Student: How does a binder hold a helical surface where oily methionines and tryptophans lie among charged side chains? That is the problem posed by this phasin domain-containing protein from a Gemmatimonadota bacterium.

The target is: MMGQGGMGQTMDDAMMHHMGPAMRKVMLYTPQHLLARKDALGLTADQVTGLTRLRDAAKAAEESAENEAQAHMNEGEQAASAPKPDTSALKVHFQAAHNAMWKAHWAMIASAAQARAVLSDAQQVKMQTWADSMQTWMQQHRQMMKPGESH

The starting minibinder, of 92 residues, is: SEEELEEEIQEELQKLLEEADKDAEEEKGDEEDDENFDEMRRFLRIFKPFITSLEDLEFKLYLINSDYPDSKKTQKFVKKLKKIVEKVKKKQ

Predicted complex (target, then binder):
């Protein structure tokens, strides 16, 4: 199993932590998420067609990038198993695996940005209202779990 | 600690994904349900590193639940993910 934390990339871990709230906002506008809300958003047929194309393109790009990352992880593991490990080969393959995983993340980010642009201003307001409601629900859920909290 | 919580989240998500991969190979449903389940698993695997807090986990639970309402395999997965959320809450 490819371990994302096992790549030894401390900067990647820090970036993931710092990007958590930003990534949540991006995930609200992925093509799949918007298509799941077709009726609530009142998506037109043209919007559905456009979002479906974006979803399918992102799916293909994400699958390709994930396969590339796995292939390089496999090559890196094979190189690491050699009696005299070639550190140049290790660096090349593990760096390529890291870059491929970023391609997968970028494919999703780019598709969400493009999908957001498909929405009308009114539809974007609906998404923002929904996101605010979800954030409130999450905060209320946590507050109910902390008995004795004043203030 | 936050580091212990992140480790627990990552460990539980890893176990859940491994179980889901086995379920996908053994439990063939209709074509649409299989495709939805495969897409959900790929999406979660790609973004597992972003799920480092209880808030991240709850957000992801919410999205998966809302994005795949008619996917029987995915809704079964959602039930298991809810249990992980509750387990993580108890360790806070």
């Amino acid at each position: 199993m490819m371990g994302q934390g096992g790549m030894g990339q401390t900067m990647d871990d820090a970036m993931m932590h710092h990007m958590g709230p930003a990534m949540r906002k991006v995930m609200l506008y992925t093509p799949q998420h918007l298509l799941a809300r077709k009726d609530a958003l009142g998506l037109t047929a043209d919007q559905v067609t456009g979002l479906t194309r974006l979803r399918d393109a992102a799916k293909a790009a994400e699958e390709s990038a994930e396969n590339e990352a796995q292939a390089h992880m496999n090559e890196g593991e094979q190189a690491a198993s050699a009696p005299k490990p070639d550190t140049s080969a290790l660096k090349v393959h593990f760096q390529a695996a890291h870059n491929a995983m970023w391609k997968a993340h970028w494919a999703m980010i780019a598709s969400a940005a493009q999908a957001r642009a498909v929405l009308s201003d009114a539809q974007q307001v609906k998404m923002q209202t929904w996101a605010d409601s979800m954030q409130t629900w999450m905060q209320q859920h946590r507050q109910m779990m902390k008995p004795g909290e004043s203030h | 600690s936050e580091e212990e919580l992140e480790e627990e989240i990552q460990e539980e998500l890893q176990k859940l994904l491994e179980e889901a991969d086995k379920d996908a190979e053994e439990e063939k449903g209709d074509e649409e349900d299989d495709e939805n389940f495969d897409e959900m698993r790929r999406f979660l695997r790609i973004f597992k590193p972003f799920i480092t807090s209880l808030e991240d986990l709850e957000f992801k639970l919410y999205l998966i639940n809302s994005d795949y309402p008619d996917s029987k395999k995915t809704q079964k997965f959602v039930k298991k993910l809810k249990k992980i959320v509750e387990k993580v809450k108890k360790k806070q």

Tutor: Every structure and effect we discuss is computed, and none is measured. At the start, binder helix 2 sets F47 and F50 against target M23 and nearby residues, while helix 3 lays F59 and L63 on target M27. Salt bridges form alongside, and helix 4 reaches target H141 and M145.

Student: Would S66D, in helix 3, outcompete the starting design?

Tutor: Yes, it is predicted to. The serine only grazes target H33, A36 and R37, whereas aspartate forms a salt bridge with R37, a likely source of the gain. This becomes the working design, the base for further mutations.

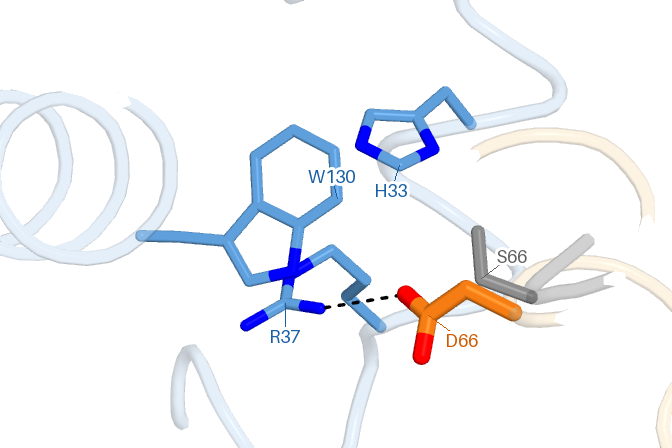
Binder mutation S66D, with the old side chain gray, the new one orange, and target H33, R37 and W130 blue. These views use one predicted model apiece and draw its polar contacts as dashes; the discussion ignores those that don't recur across predictions.

Student: With R42N in helix 2, would the binder lose grip?

Tutor: Yes, its predicted grip loosens. Arginine rests against target K59 and E66 and forms salt bridges with E62 and E63. Short, neutral asparagine presumably cannot replace those contacts, though this design has no reliable bound model to inspect. R42 stays.

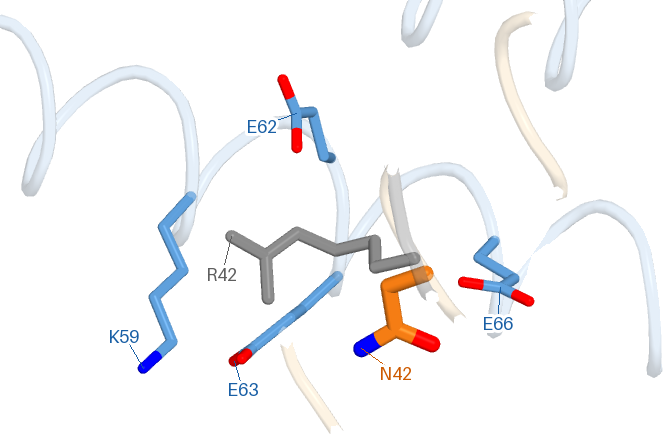
R42N beside target K59, E62, E63 and E66.

Student: Is binding better after R45A in helix 2 together with K89E in helix 4?

Tutor: No, it is predicted to be worse, and neither is kept. Alanine cannot make binder R45's salt bridge to target E66, and glutamate reverses a charge that brushes target H141. The modelled placement is uncertain, and either mutation could be responsible.

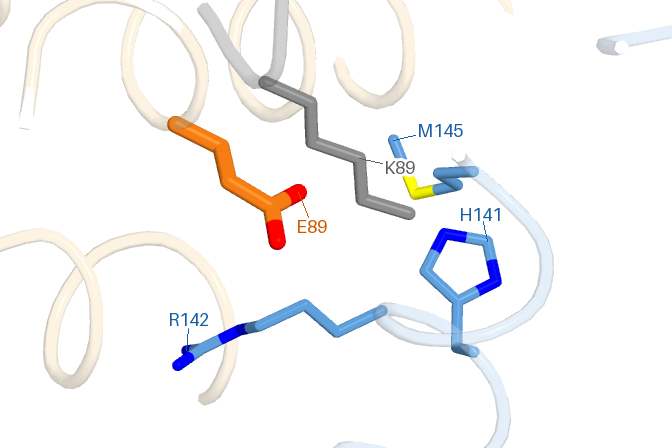
K89E beside target H141, R142 and M145.

Student: Would I46V, in helix 2, outcompete the working design?

Tutor: No, it is expected to lose badly. Isoleucine fits against target E62, E66, A104, H105 and M108, with a backbone hydrogen bond to H105. Valine is just one carbon smaller, yet gives no convincing complex, suggesting that this spot needs filling closely.

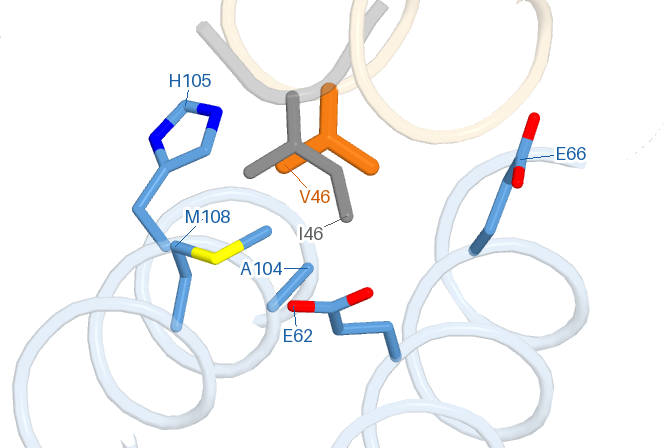
I46V among target E62, E66, A104, H105 and M108.

Student: Would E39T, in the same helix, loosen the binder's hold?

Tutor: Yes, the predicted hold weakens, with no dependable bound arrangement. Glutamate only skims target Q32 and R55, so direct contacts explain little. Its negative charge may suit the nearby target R55 and K59.

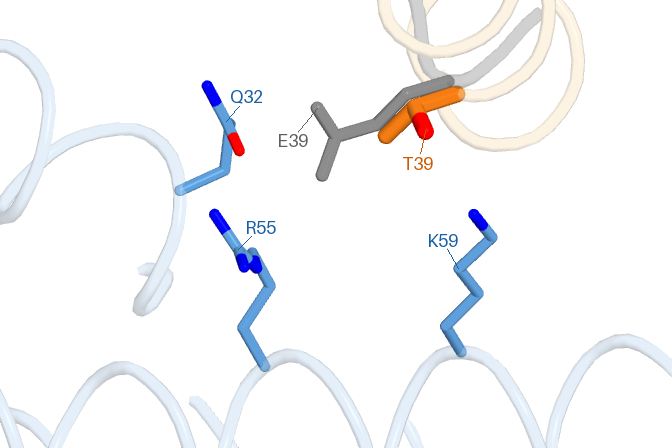
E39T near target Q32, R55 and K59.

Student: Does F50L, also in helix 2, improve binding?

Tutor: No, computed binding is worse. The phenylalanine lies against target M19, M23 and H105. Leucine is still hydrophobic, but this design cannot be placed with confidence. A broad ring probably suits those methionines and the histidine better.

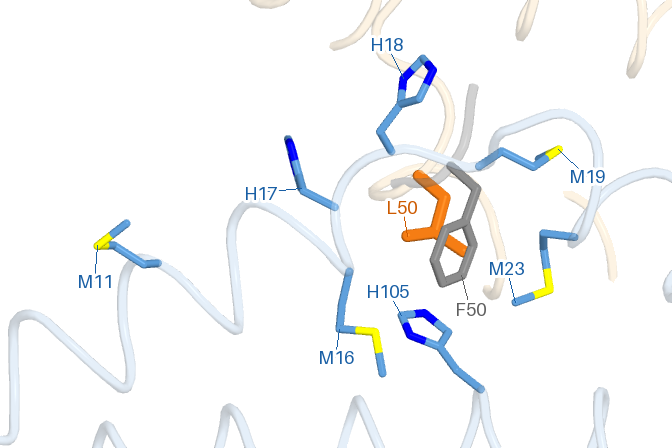
F50L with target residues including M16, M19, M23 and H105.

Student: Would Q10G in helix 1, paired with R42K, beat the working design?

Tutor: No, it is predicted to fall far behind, with no trustworthy complex. Binder Q10 has no lasting target contact, but glycine can destabilize a helix. Lysine keeps binder R42's charge while losing the forked group that pairs with target glutamates. The two effects cannot be separated here.

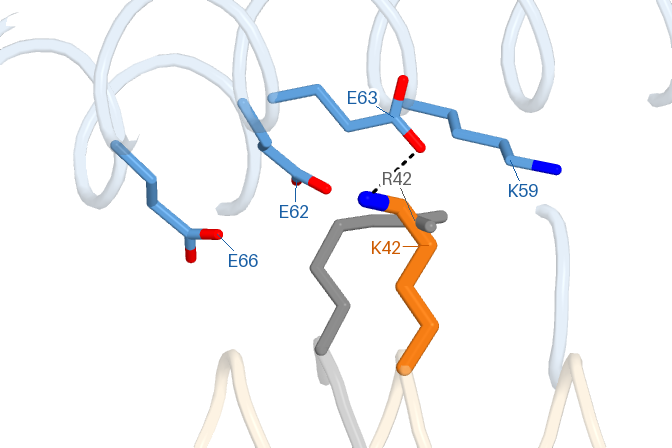
R42K beside target K59, E62, E63 and E66.

Student: Would D67P, in helix 3, cost the binder grip?

Tutor: Yes, a great deal in the prediction. Aspartate sits against target Q32, H33 and A36 and hydrogen-bonds to H33. Proline lacks that polar side chain and may distort the helix, though no reliable structure shows what happens.

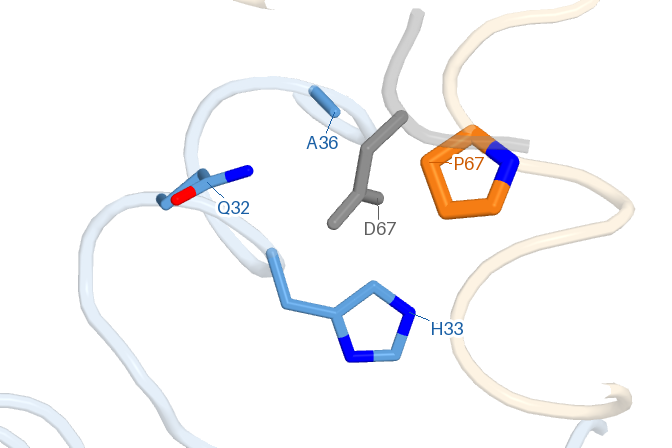
D67P beside target Q32, H33 and A36.

Student: Is binding better after R42F, or not?

Tutor: It is predicted to be much worse, and the binder's position is unresolved. Phenylalanine offers bulk but cannot reproduce arginine's salt bridges to target E62 and E63. Taken together, the replacements suggest that arginine's charge, reach and shape suit this patch.

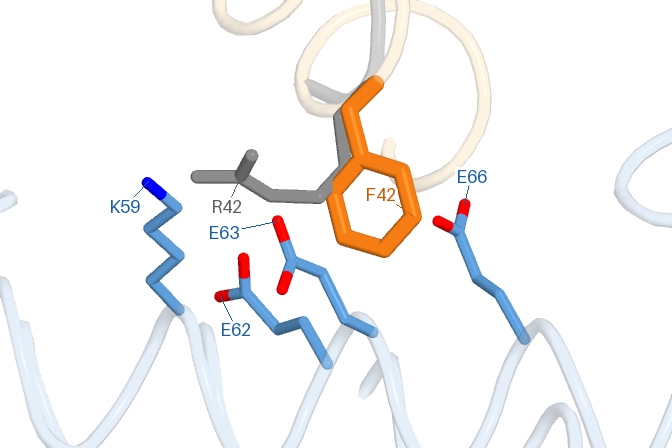
R42F, laid onto the earlier design's pose, with target K59, E62, E63 and E66.

Student: Would E39D outcompete the working design?

Tutor: Plausibly not; the predictions look evenly matched. Aspartate trades light contact with target Q32 and R55 for a salt bridge to K59. However, binder R42 now sits near that same positive lysine, and contacts with target H17 and M138 disappear. Given threonine's result, negative charge seems more important here than length. E39 stays.

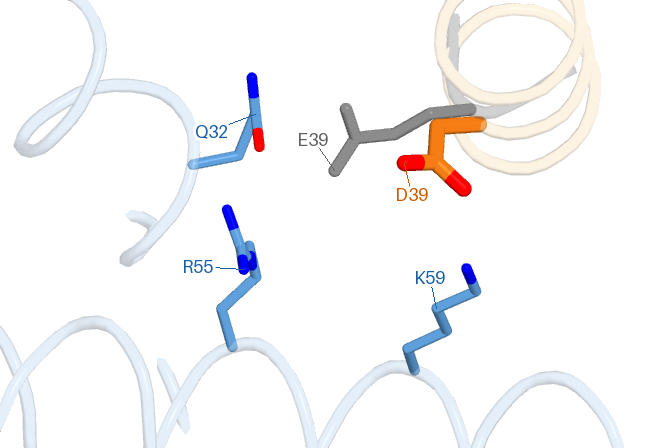
E39D near target Q32, R55 and K59.

Student: If K89I were made, would the binder lose grip?

Tutor: No, its predicted grip tightens. Where lysine just brushes target H141, isoleucine nestles against R142, M145 and K146. It may suit the methionine and the carbon stems of the positive residues without repelling them. Binder D66 and E86 also gain hydrogen bonds to target W130 and H141, respectively. K89I joins the working design.

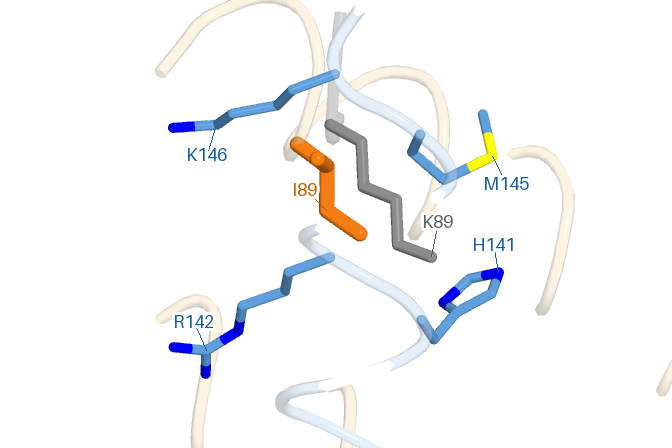
K89I among target H141, R142, M145 and K146.

Student: Is binding better with K60F and Y62F together in helix 3?

Tutor: Better, yes, as modelled, and both carry forward. Binder Y62 contacts target M134 and W137; F62, lacking the hydroxyl, also reaches W130, A131 and S133. Binder F60 touches target M27 less than the lysine does. The binder shifts, bringing its F43 onto target T30 and losing salt bridges to target E63 and R37. Wider nonpolar packing may explain the gain, but neither mutation can be credited alone.

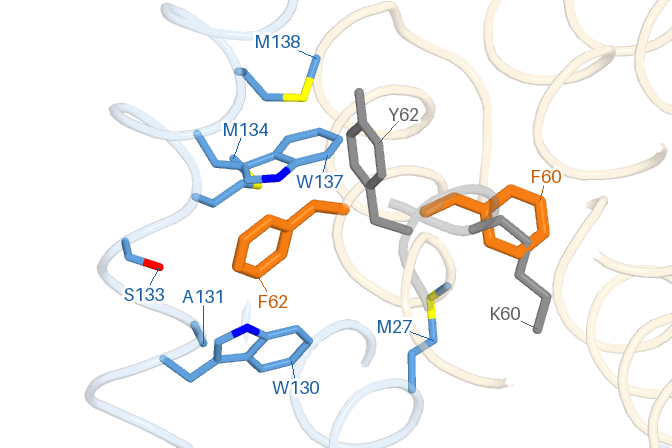
Y62F and K60F with target M27, W130, A131, S133, M134, W137 and M138.

Student: Would E58Q, in helix 3, win against this working design?

Tutor: No, it is expected to lose. Glutamate lies against target M138 and forms a salt bridge with R142. Glutamine, similar in size but neutral, keeps only the M138 contact, which points to the charge pair as useful.

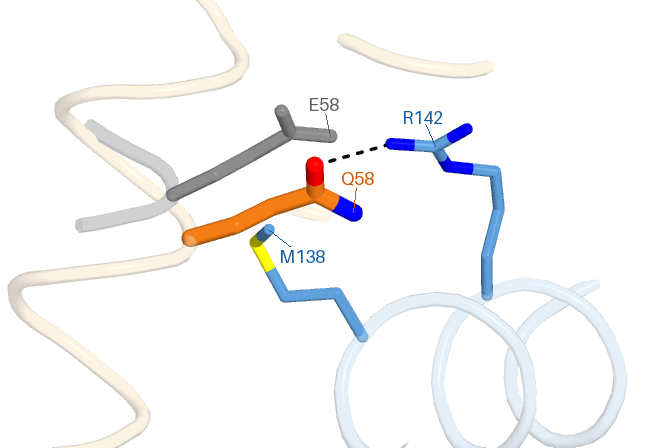
E58Q beside target M138 and R142.

Student: And would E58R weaken the grip?

Tutor: Yes, the computed grip loosens sharply. Arginine still contacts target M138 and even hydrogen-bonds to its backbone, but the bridge to R142 is gone, as are hydrogen bonds elsewhere to target H105 and Q32. A positive charge near R142 plausibly costs more than a neutral group. E58 stays.

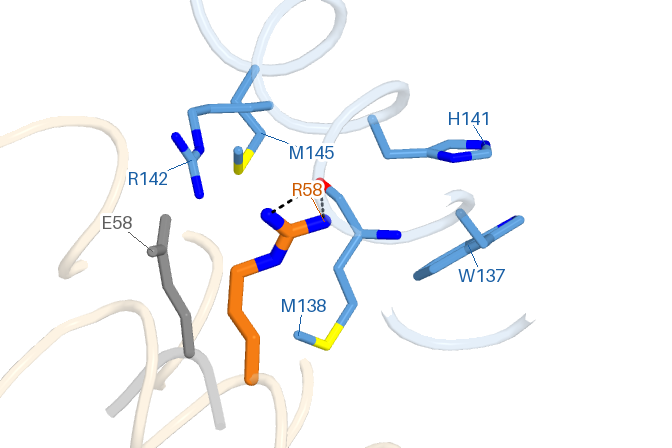
E58R with target W137, M138, H141, R142 and M145.

Student: Does binding improve with L63F, in helix 3?

Tutor: No, it is predicted to be far worse. Leucine meets target M27, L28, H33 and W130, while phenylalanine keeps only M27 and H33. Binder F43 and F47 also lose contacts with target M27 and T30, respectively. The larger ring probably fits poorly and disturbs its neighbors.

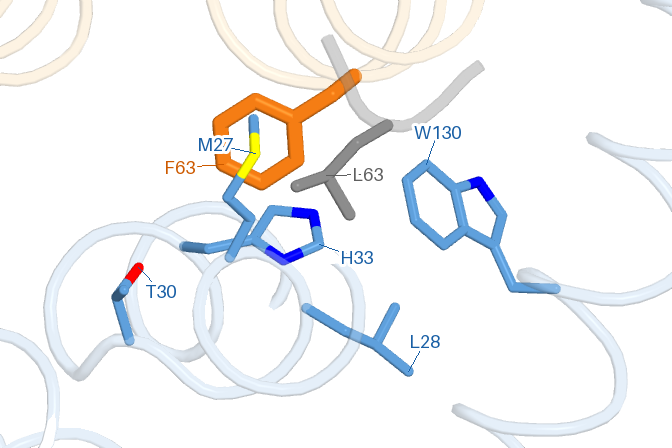
L63F among target M27, L28, T30, H33 and W130.

Student: Would K82L, in helix 4, outcompete the working design?

Tutor: Yes, the prediction favors it, and it is kept. Lysine has no persistent target contact and leucine only grazes target H141, so local contacts hardly explain the gain. Elsewhere, binder F59 picks up target L28 and W130, and binder F43 picks up target Q32, while contacts with target M19, R55 and E62 drop away. The benefit may be indirect.

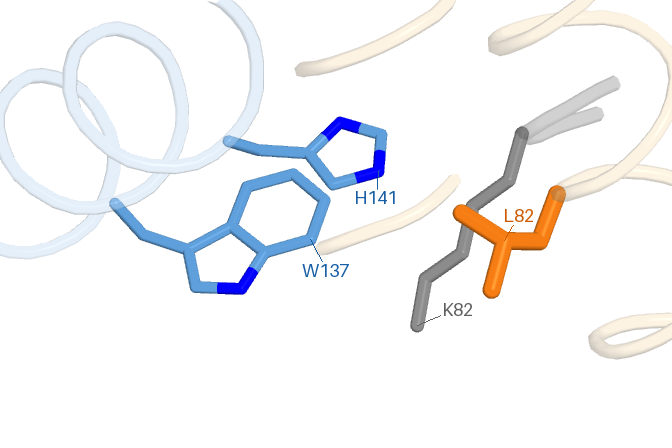
K82L near target W137 and H141.

Student: Which design comes out best overall?

Tutor: The one carrying S66D, K89I, K60F, Y62F and K82L. It is predicted to bind far better than the start, with a confidently modelled interface.

Its sequence is: SEEELEEEIQEELQKLLEEADKDAEEEKGDEEDDENFDEMRRFLRIFKPFITSLEDLEFFLFLINDDYPDSKKTQKFVKKLLKIVEKVIKKQ

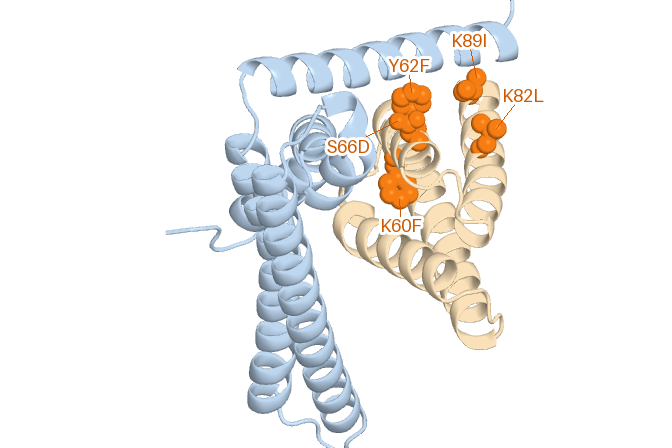
The whole final complex, with the target pale blue, the binder pale orange, and side chains that differ from the start as orange spheres.

Student: So what does this target want from a binder?

Tutor: The predictions favor a closely fitted hydrophobic center. Binder F43, I46, F47 and F50 cover the patch around target M23, M27 and M108, while binder F59, F62 and L63 extend the cover to target W130, M134 and W137. On helix 4, nonpolar side chains are favored over lysine at 82 and 89.

Around that center, they favor acids at binder 58 and 66, facing target R142 and R37, probably an acid at 39, and binder D67 hydrogen-bonding to target H33. Arginine remains the preferred residue at binder 42, although its salt bridges are absent from the final model.

They disfavor smaller side chains at binder 46 and 50, a ring at 63, proline at 67, and removing or reversing the charge at 58. Even on this oily surface, each hydrophobic side chain appears to need the size and shape of its own spot.